Redesigning a minibinder against a GntR family regulator

A helical arginine, long and positively charged, stood out at the modelled binding site on this bacterial transcriptional regulator of the GntR family. An 89-residue minibinder was mutated against that site, each step being compared with the best design so far, here called the working design. All structures and binding outcomes were computed, with no affinity measurements behind them.

Target sequence: MKLIISNVSGIPIYEQIKQQIKSAIMSGDLQKGETLPSLRTLAKELKISVLTVTRAYTELEQEGFVKNIQGRGCFVLDQGSELLKEQLICKIENNLLEAINTARVANISKEDLHNLLNILMEEK

Starting binder: GYTYRVYAREEPSDDPNGLLVKFNVERDDGPKKPYYMELDEEEEFDEERLYNDLSEMLRYDFGDITEDEIRELFRRVMEIYREFEEARQ

The arginine was the target's Arg40, which began in salt bridges with binder Asp15, Glu38 and Asp40. The binder's first helix lay along target Lys47 to Arg55 and reached Pro12 to Tyr14, while its third strand rested against target Leu51 and Thr54.

Step 1. For the binder carrying D15N, predicted association was about on par with the starting design, which was retained. Binder Asp15, in a loop, had formed a salt bridge with target Arg40, whereas the neutral asparagine only grazed it. That charge pair apparently contributed little.

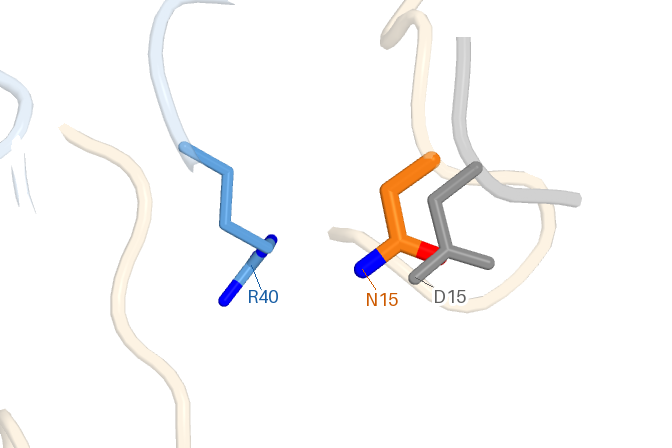
D15N beside target Arg40, with the old side chain in gray, the new one in orange and target residues in blue. Only one of the repeated predictions is pictured each time, with dashes for its possible hydrogen bonds; the description keeps to bonds found in a majority of the models.

Step 2. With D40L and M57Q, the binder was predicted to bind more tightly, and this became the working design. Binder loop residue 40 traded its salt bridge with target Arg40 for packing against Arg40 and Val50. In the first helix, Gln57 kept methionine's contacts with target Leu51 and Arg55, reached Tyr14 and hydrogen-bonded to Arg55. Leucine can cover nonpolar surface, and glutamine offers a polar tip at roughly methionine's length, so either could have helped.

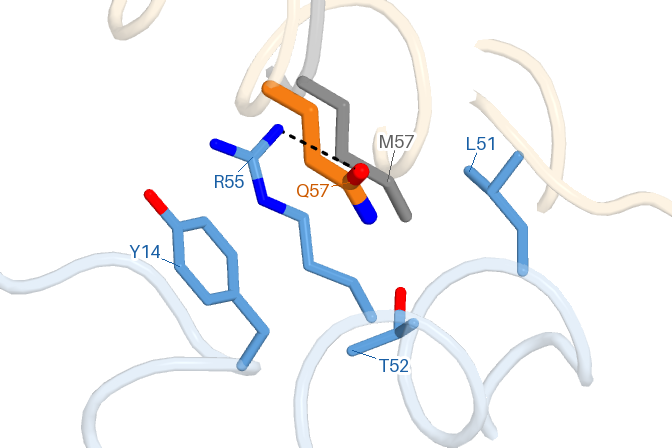
M57Q among target Tyr14, Leu51, Thr52 and Arg55.

Step 3. Here Q57E lowered predicted binding sharply and was dropped. No reliable pose emerged to show what became of the glutamine's contacts. An acid might have seemed a natural partner for target Arg55, but this position also lay against target Tyr14 and Leu51. Methionine and glutamine were both neutral, so the cost of partly burying a charge was a plausible cause.

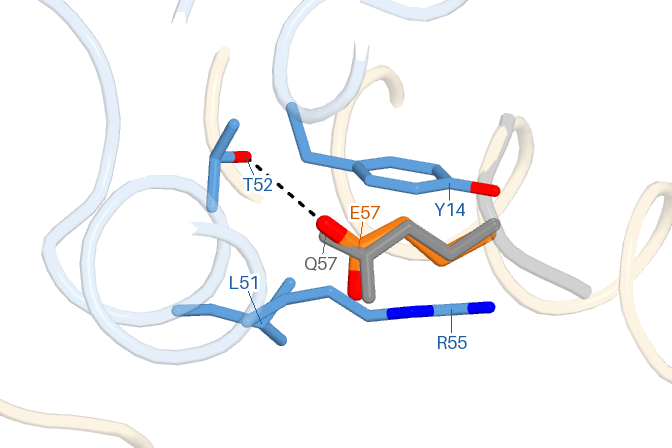
Q57E with target Tyr14, Leu51, Thr52 and Arg55.

Step 4. For the binder carrying Y35W and E38V, both in the third strand, predicted association was disfavored, and the pair was discarded. Binder residue 35 remained marginal to the interface, while residue 38 moved from target Val50 to Thr54. The pose shifted, separating binder Tyr36 from target Thr54 and undoing the packing of binder Leu40 on Arg40 and Gln57 on Arg55. Either mutation might have unseated the strand.

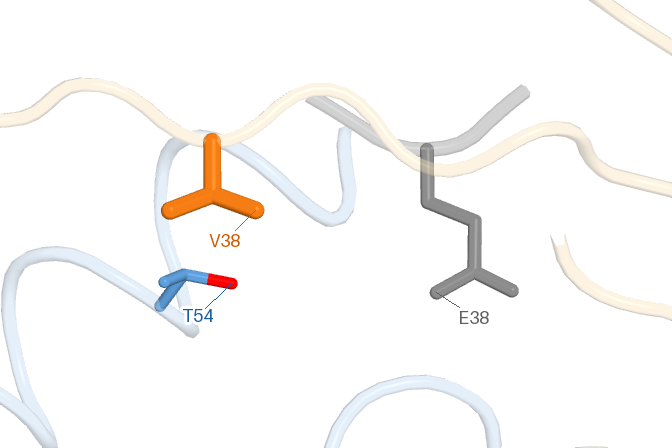
E38V near target Thr54, with the old binder superimposed on the new pose.

Step 5. With E38W and Y60M, the binder was predicted to bind far more loosely, so neither was kept. Binder Trp38 retained the contact with target Val50 and added Arg40. In the first helix, however, Tyr60 had rested on target Pro12 and Tyr14, and methionine merely brushed Tyr14 and Arg55. A flat ring probably suited that patch better, although the bulky tryptophan could also have been responsible.

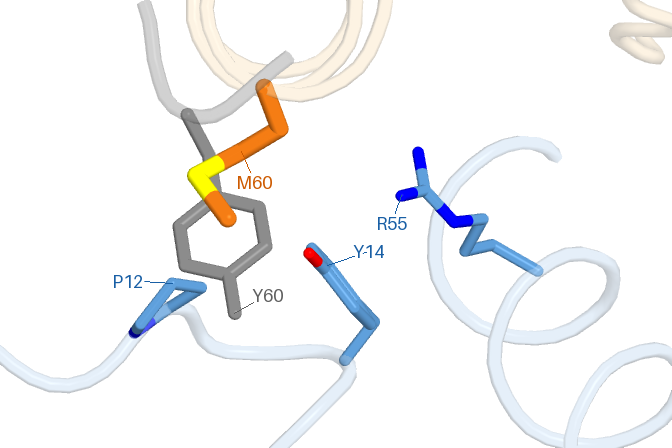
Y60M near target Pro12, Tyr14 and Arg55.

Step 6. Here E38D and D53E raised predicted binding, and both entered the working design. The shorter Asp38 still touched target Val50 and now formed a salt bridge with Arg40. In the binder's first helix, Glu53 preserved aspartate's hydrogen bonds to target Ser49 and Thr52, and its longer chain also packed against Ile48. Binder Gln57 left target Leu51 and gained a hydrogen bond to Thr52, while binder Asp15 and Leu40 stopped packing on Arg40. Both acids seemed better fitted in length, though their contributions could not be separated.

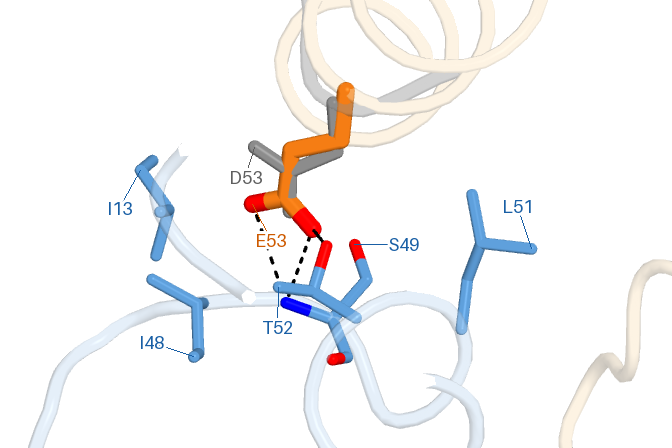
D53E among target Ile13, Ile48, Ser49, Leu51 and Thr52.

Step 7. For the binder carrying D14Q, predicted association was favored, and the mutation was carried forward. Binder Asp14, in a loop, had made only a backbone hydrogen bond with target Arg72. Glutamine extended that backbone pairing to target Gly71 and Gly73, packed against Leu39, Asn68 and Gly73, and hydrogen-bonded to Asn68. Binder Asp15 and Tyr60 also gained hydrogen bonds to the backbone of target Arg40 and Gly10, respectively. A longer, uncharged side chain seemed to seat the loop more fully.

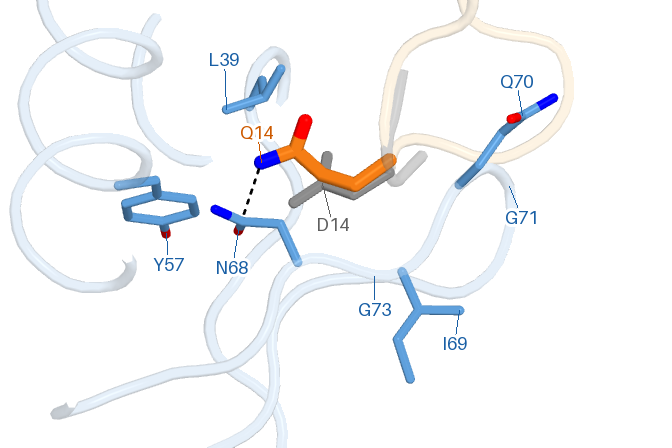
D14Q among target Leu39, Tyr57, Asn68 and the neighboring Gln70, Gly71 and Gly73.

Step 8. With Q14F, the binder was predicted to bind much as before, and glutamine stayed. Phenylalanine kept the backbone pairing and the packing on target Leu39 and Asn68, but could not hydrogen-bond to Asn68. Binder Tyr60 also lost its bond to target Gly10. This suggested that position 14 depended more on filling space and holding the backbone in place than on the amide itself.

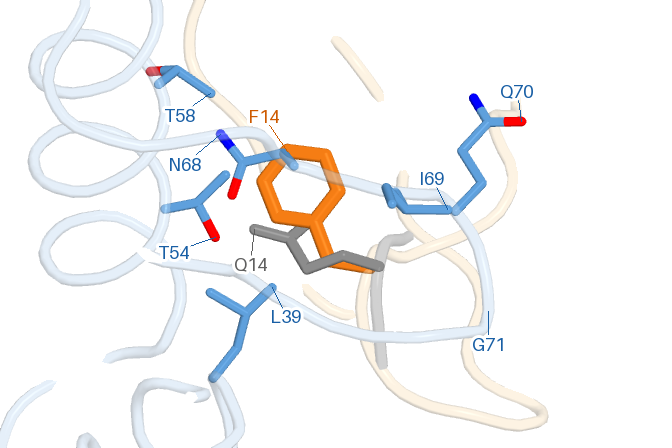
Q14F near target Leu39, Thr54, Thr58 and Asn68 to Gly71.

Step 9. Here D15E and Y36P lowered predicted binding severely, and both were rejected. Binder Asp15 had nestled against target Ser38 and Leu39, bonding to the backbone of Leu39 and Arg40; glutamate held only Leu39. Pro36 touched target Arg55 and Thr58 as well as tyrosine's partner Thr54, but binder Asp38 lost Arg40 and Val50. Proline lacks a backbone NH and may have distorted the strand, although this pair could not establish that.

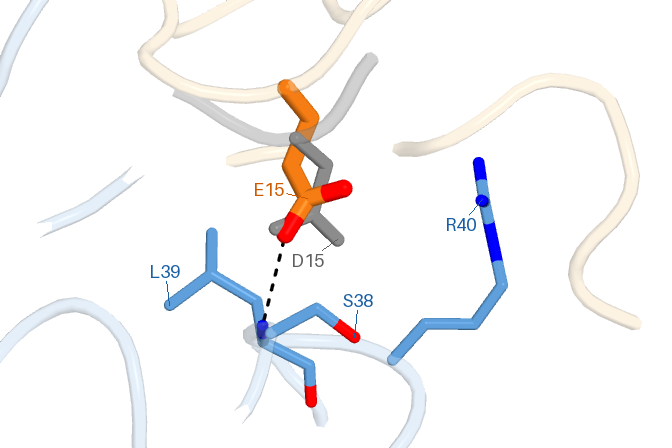
D15E beside target Ser38, Leu39 and Arg40.

Step 10. For the binder carrying Q14F and P34A, predicted association was roughly level with the working design, which stood unchanged. Phe14 again kept the backbone pairing and packed on target Leu39 and Asn68, this time also reaching Tyr57. Binder residue 34, in the third strand, had no lasting target contact as proline or alanine, consistent with its apparently small effect.

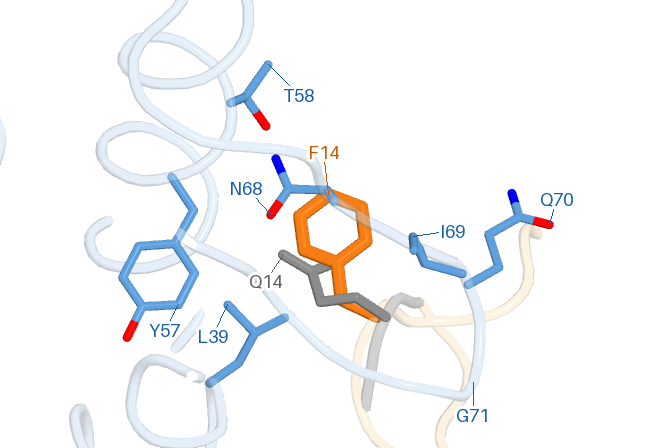
Q14F near target Leu39, Tyr57, Thr58 and Asn68 to Gly71.

Step 11. With P34A and Y36P, the binder was predicted to bind much more loosely, and the pair was set aside. Ala34 only skimmed target Arg55, and Pro36 again met Thr54, Arg55 and Thr58. The binder's loop loosened, Gln14 losing its packing on target Asn68 and Asp15 its contact with Ser38 and bond to Leu39. Since P34A had been tolerated in step 10, suspicion fell on the new proline.

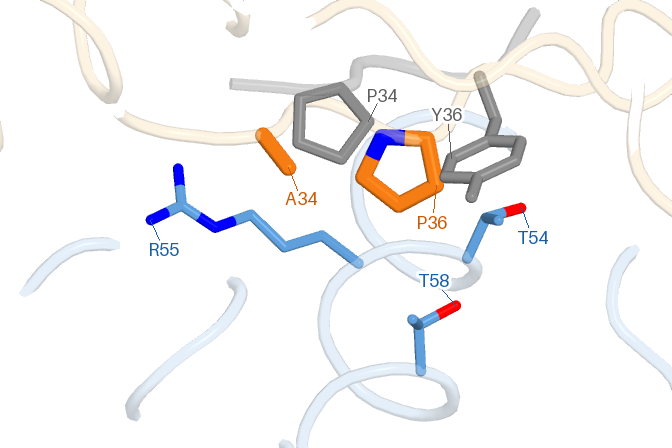
Y36P and P34A near target Thr54, Arg55 and Thr58.

Step 12. Here L20Q and D38V lowered predicted binding and were not kept. Leu20, in the binder's second strand, had packed against target Leu39; the polar glutamine left it and scarcely reached Thr54. Val38 still met target Val50 but could not pair with Arg40's charge. Binder Ser13 and Gln14 also lost backbone bonds to target Gly71 and Arg72. Either the lost leucine pairing or the lost salt bridge could have mattered.

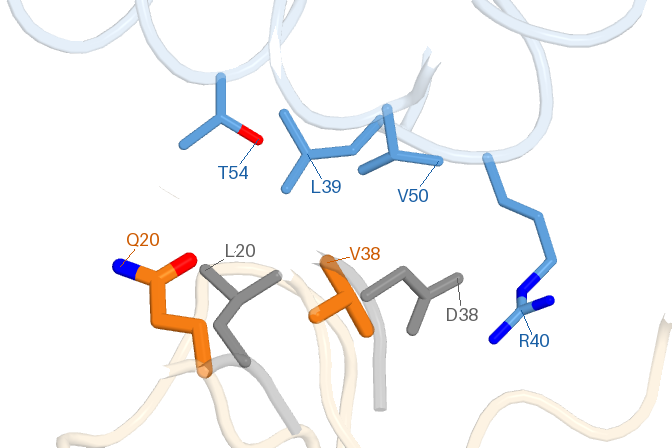
D38V and L20Q near target Leu39, Arg40, Val50 and Thr54.

Step 13. For the binder carrying Y36P alone, predicted association was strongly disfavored, so tyrosine stayed. The contacts did not explain this: proline still packed on target Thr54, and binder Tyr60's bond to target Gly10, lost here, had also disappeared harmlessly with Q14F. The mutation was nonetheless enough to account for steps 9 and 11, perhaps by disrupting the binder's sheet or removing the ring's bulk.

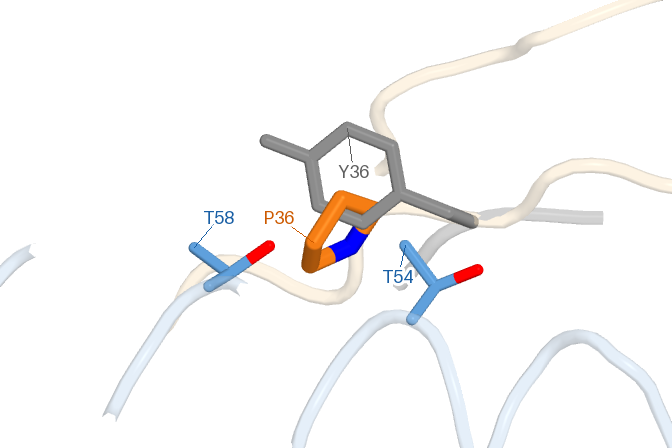
Y36P beside target Thr54 and Thr58.

Step 14. With D15E and E53L, the binder was predicted to bind far more loosely, and both were dropped. No dependable pose was obtained. Leucine could not have reproduced binder Glu53's hydrogen bonds to target Ser49 and Thr52, and a longer residue 15 may have fitted poorly against the backbone of target Leu39 and Arg40. The loss could not be assigned to either alone.

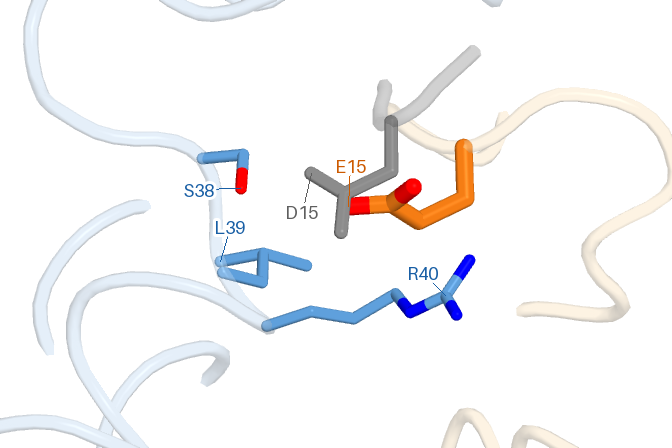
D15E with target Ser38, Leu39 and Arg40.

Step 15. Here E53V lowered predicted binding steeply and was discarded. Valine still touched target Ser49, but lost Ile48 and the hydrogen bonds to Ser49 and Thr52. Along the same binder helix, Arg49 stopped packing on target Lys47, Glu56 left Pro12, and Gln57 lost its bond to Thr52. Since aspartate and glutamate had both made the hydrogen bonds, a carboxylate here probably anchored the helix.

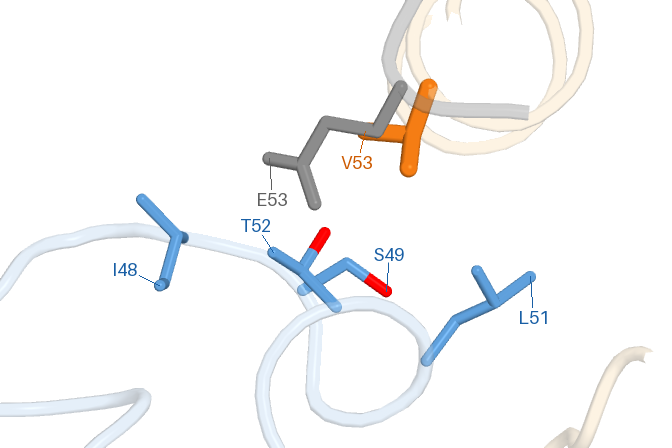
E53V near target Ile48, Ser49, Leu51 and Thr52.

Step 16. For the binder carrying L20K and R49Y, predicted association was heavily disfavored, and the working design stood. No credible pose was found. Lysine put a charge where binder Leu20 had met target Leu39. Tyrosine replaced an arginine in the first helix that had lain along target Lys47 and Ile48 and bonded to the Lys47 backbone. Either change could have caused the loss.

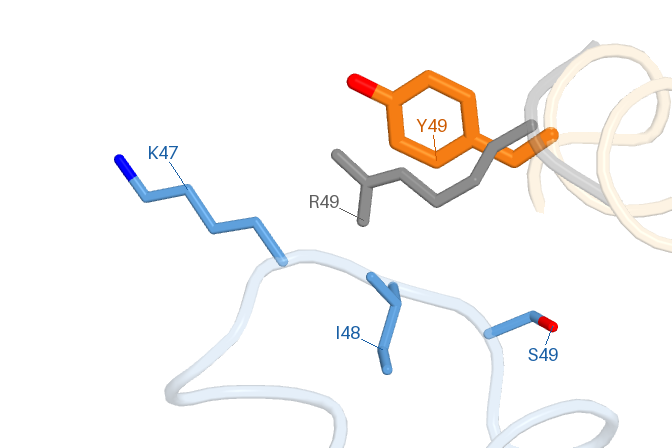
R49Y with target Lys47, Ile48 and Ser49.

Step 17. With E79S, the binder was predicted to bind about as before, and glutamate was retained. Neither side chain, on the binder's second helix, made lasting contact with the target. Binder Tyr60's bond to target Gly10 again vanished without evident cost.

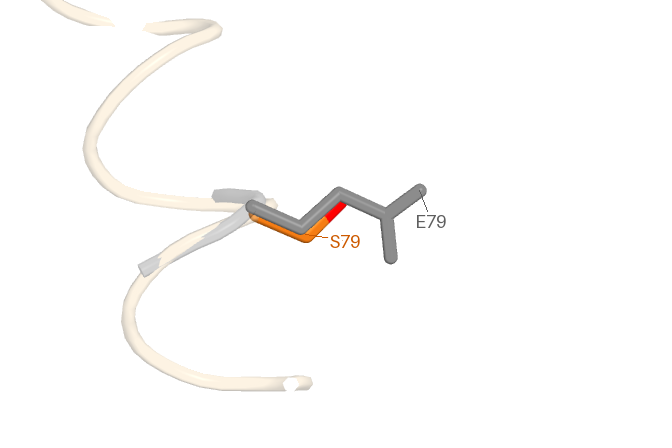
E79S, with no target residue close enough to be drawn.

The best design overall came from step 7. It carried D14Q, E38D, D40L, D53E and M57Q, and was predicted to bind far better than the start, with a confidently modelled interface.

Final binder: GYTYRVYAREEPSQDPNGLLVKFNVERDDGPKKPYYMDLLEEEEFDEERLYNELSEQLRYDFGDITEDEIRELFRRVMEIYREFEEARQ

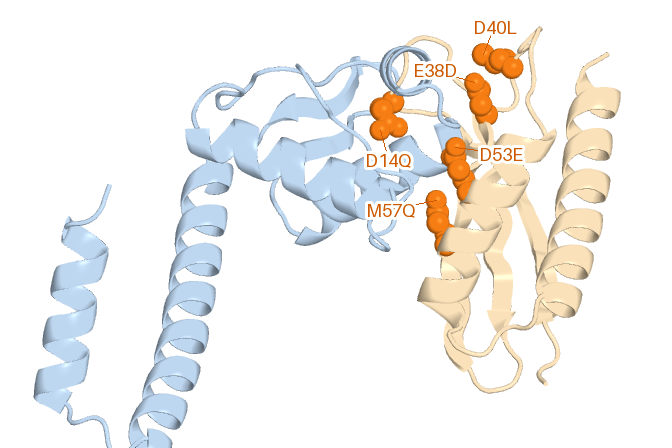
The final complex, with the target in pale blue, the binder in pale orange and the side chains that differ from the start as orange spheres.

For this target, the predictions favored an acid at binder position 53, bonded to target Ser49 and Thr52, and a neutral glutamine at 57, between target Tyr14, Thr52 and Arg55. Position 14 was best given a sizeable uncharged residue, glutamine or phenylalanine, against target Leu39 and Asn68, with its backbone paired to Gly71 through Gly73. Tyrosine at 36, against target Thr54, was worth preserving.

Support was less direct for binder Asp38 and Leu40 beside target Arg40, Leu20 against target Leu39, Arg49 along target Lys47 and Tyr60 on target Pro12, since these were changed only in pairs. The clearest things to avoid were proline at 36, valine at 53 and glutamate at 57. Despite the target's prominent arginines, the predictions favored acids only where their length and surroundings suited them.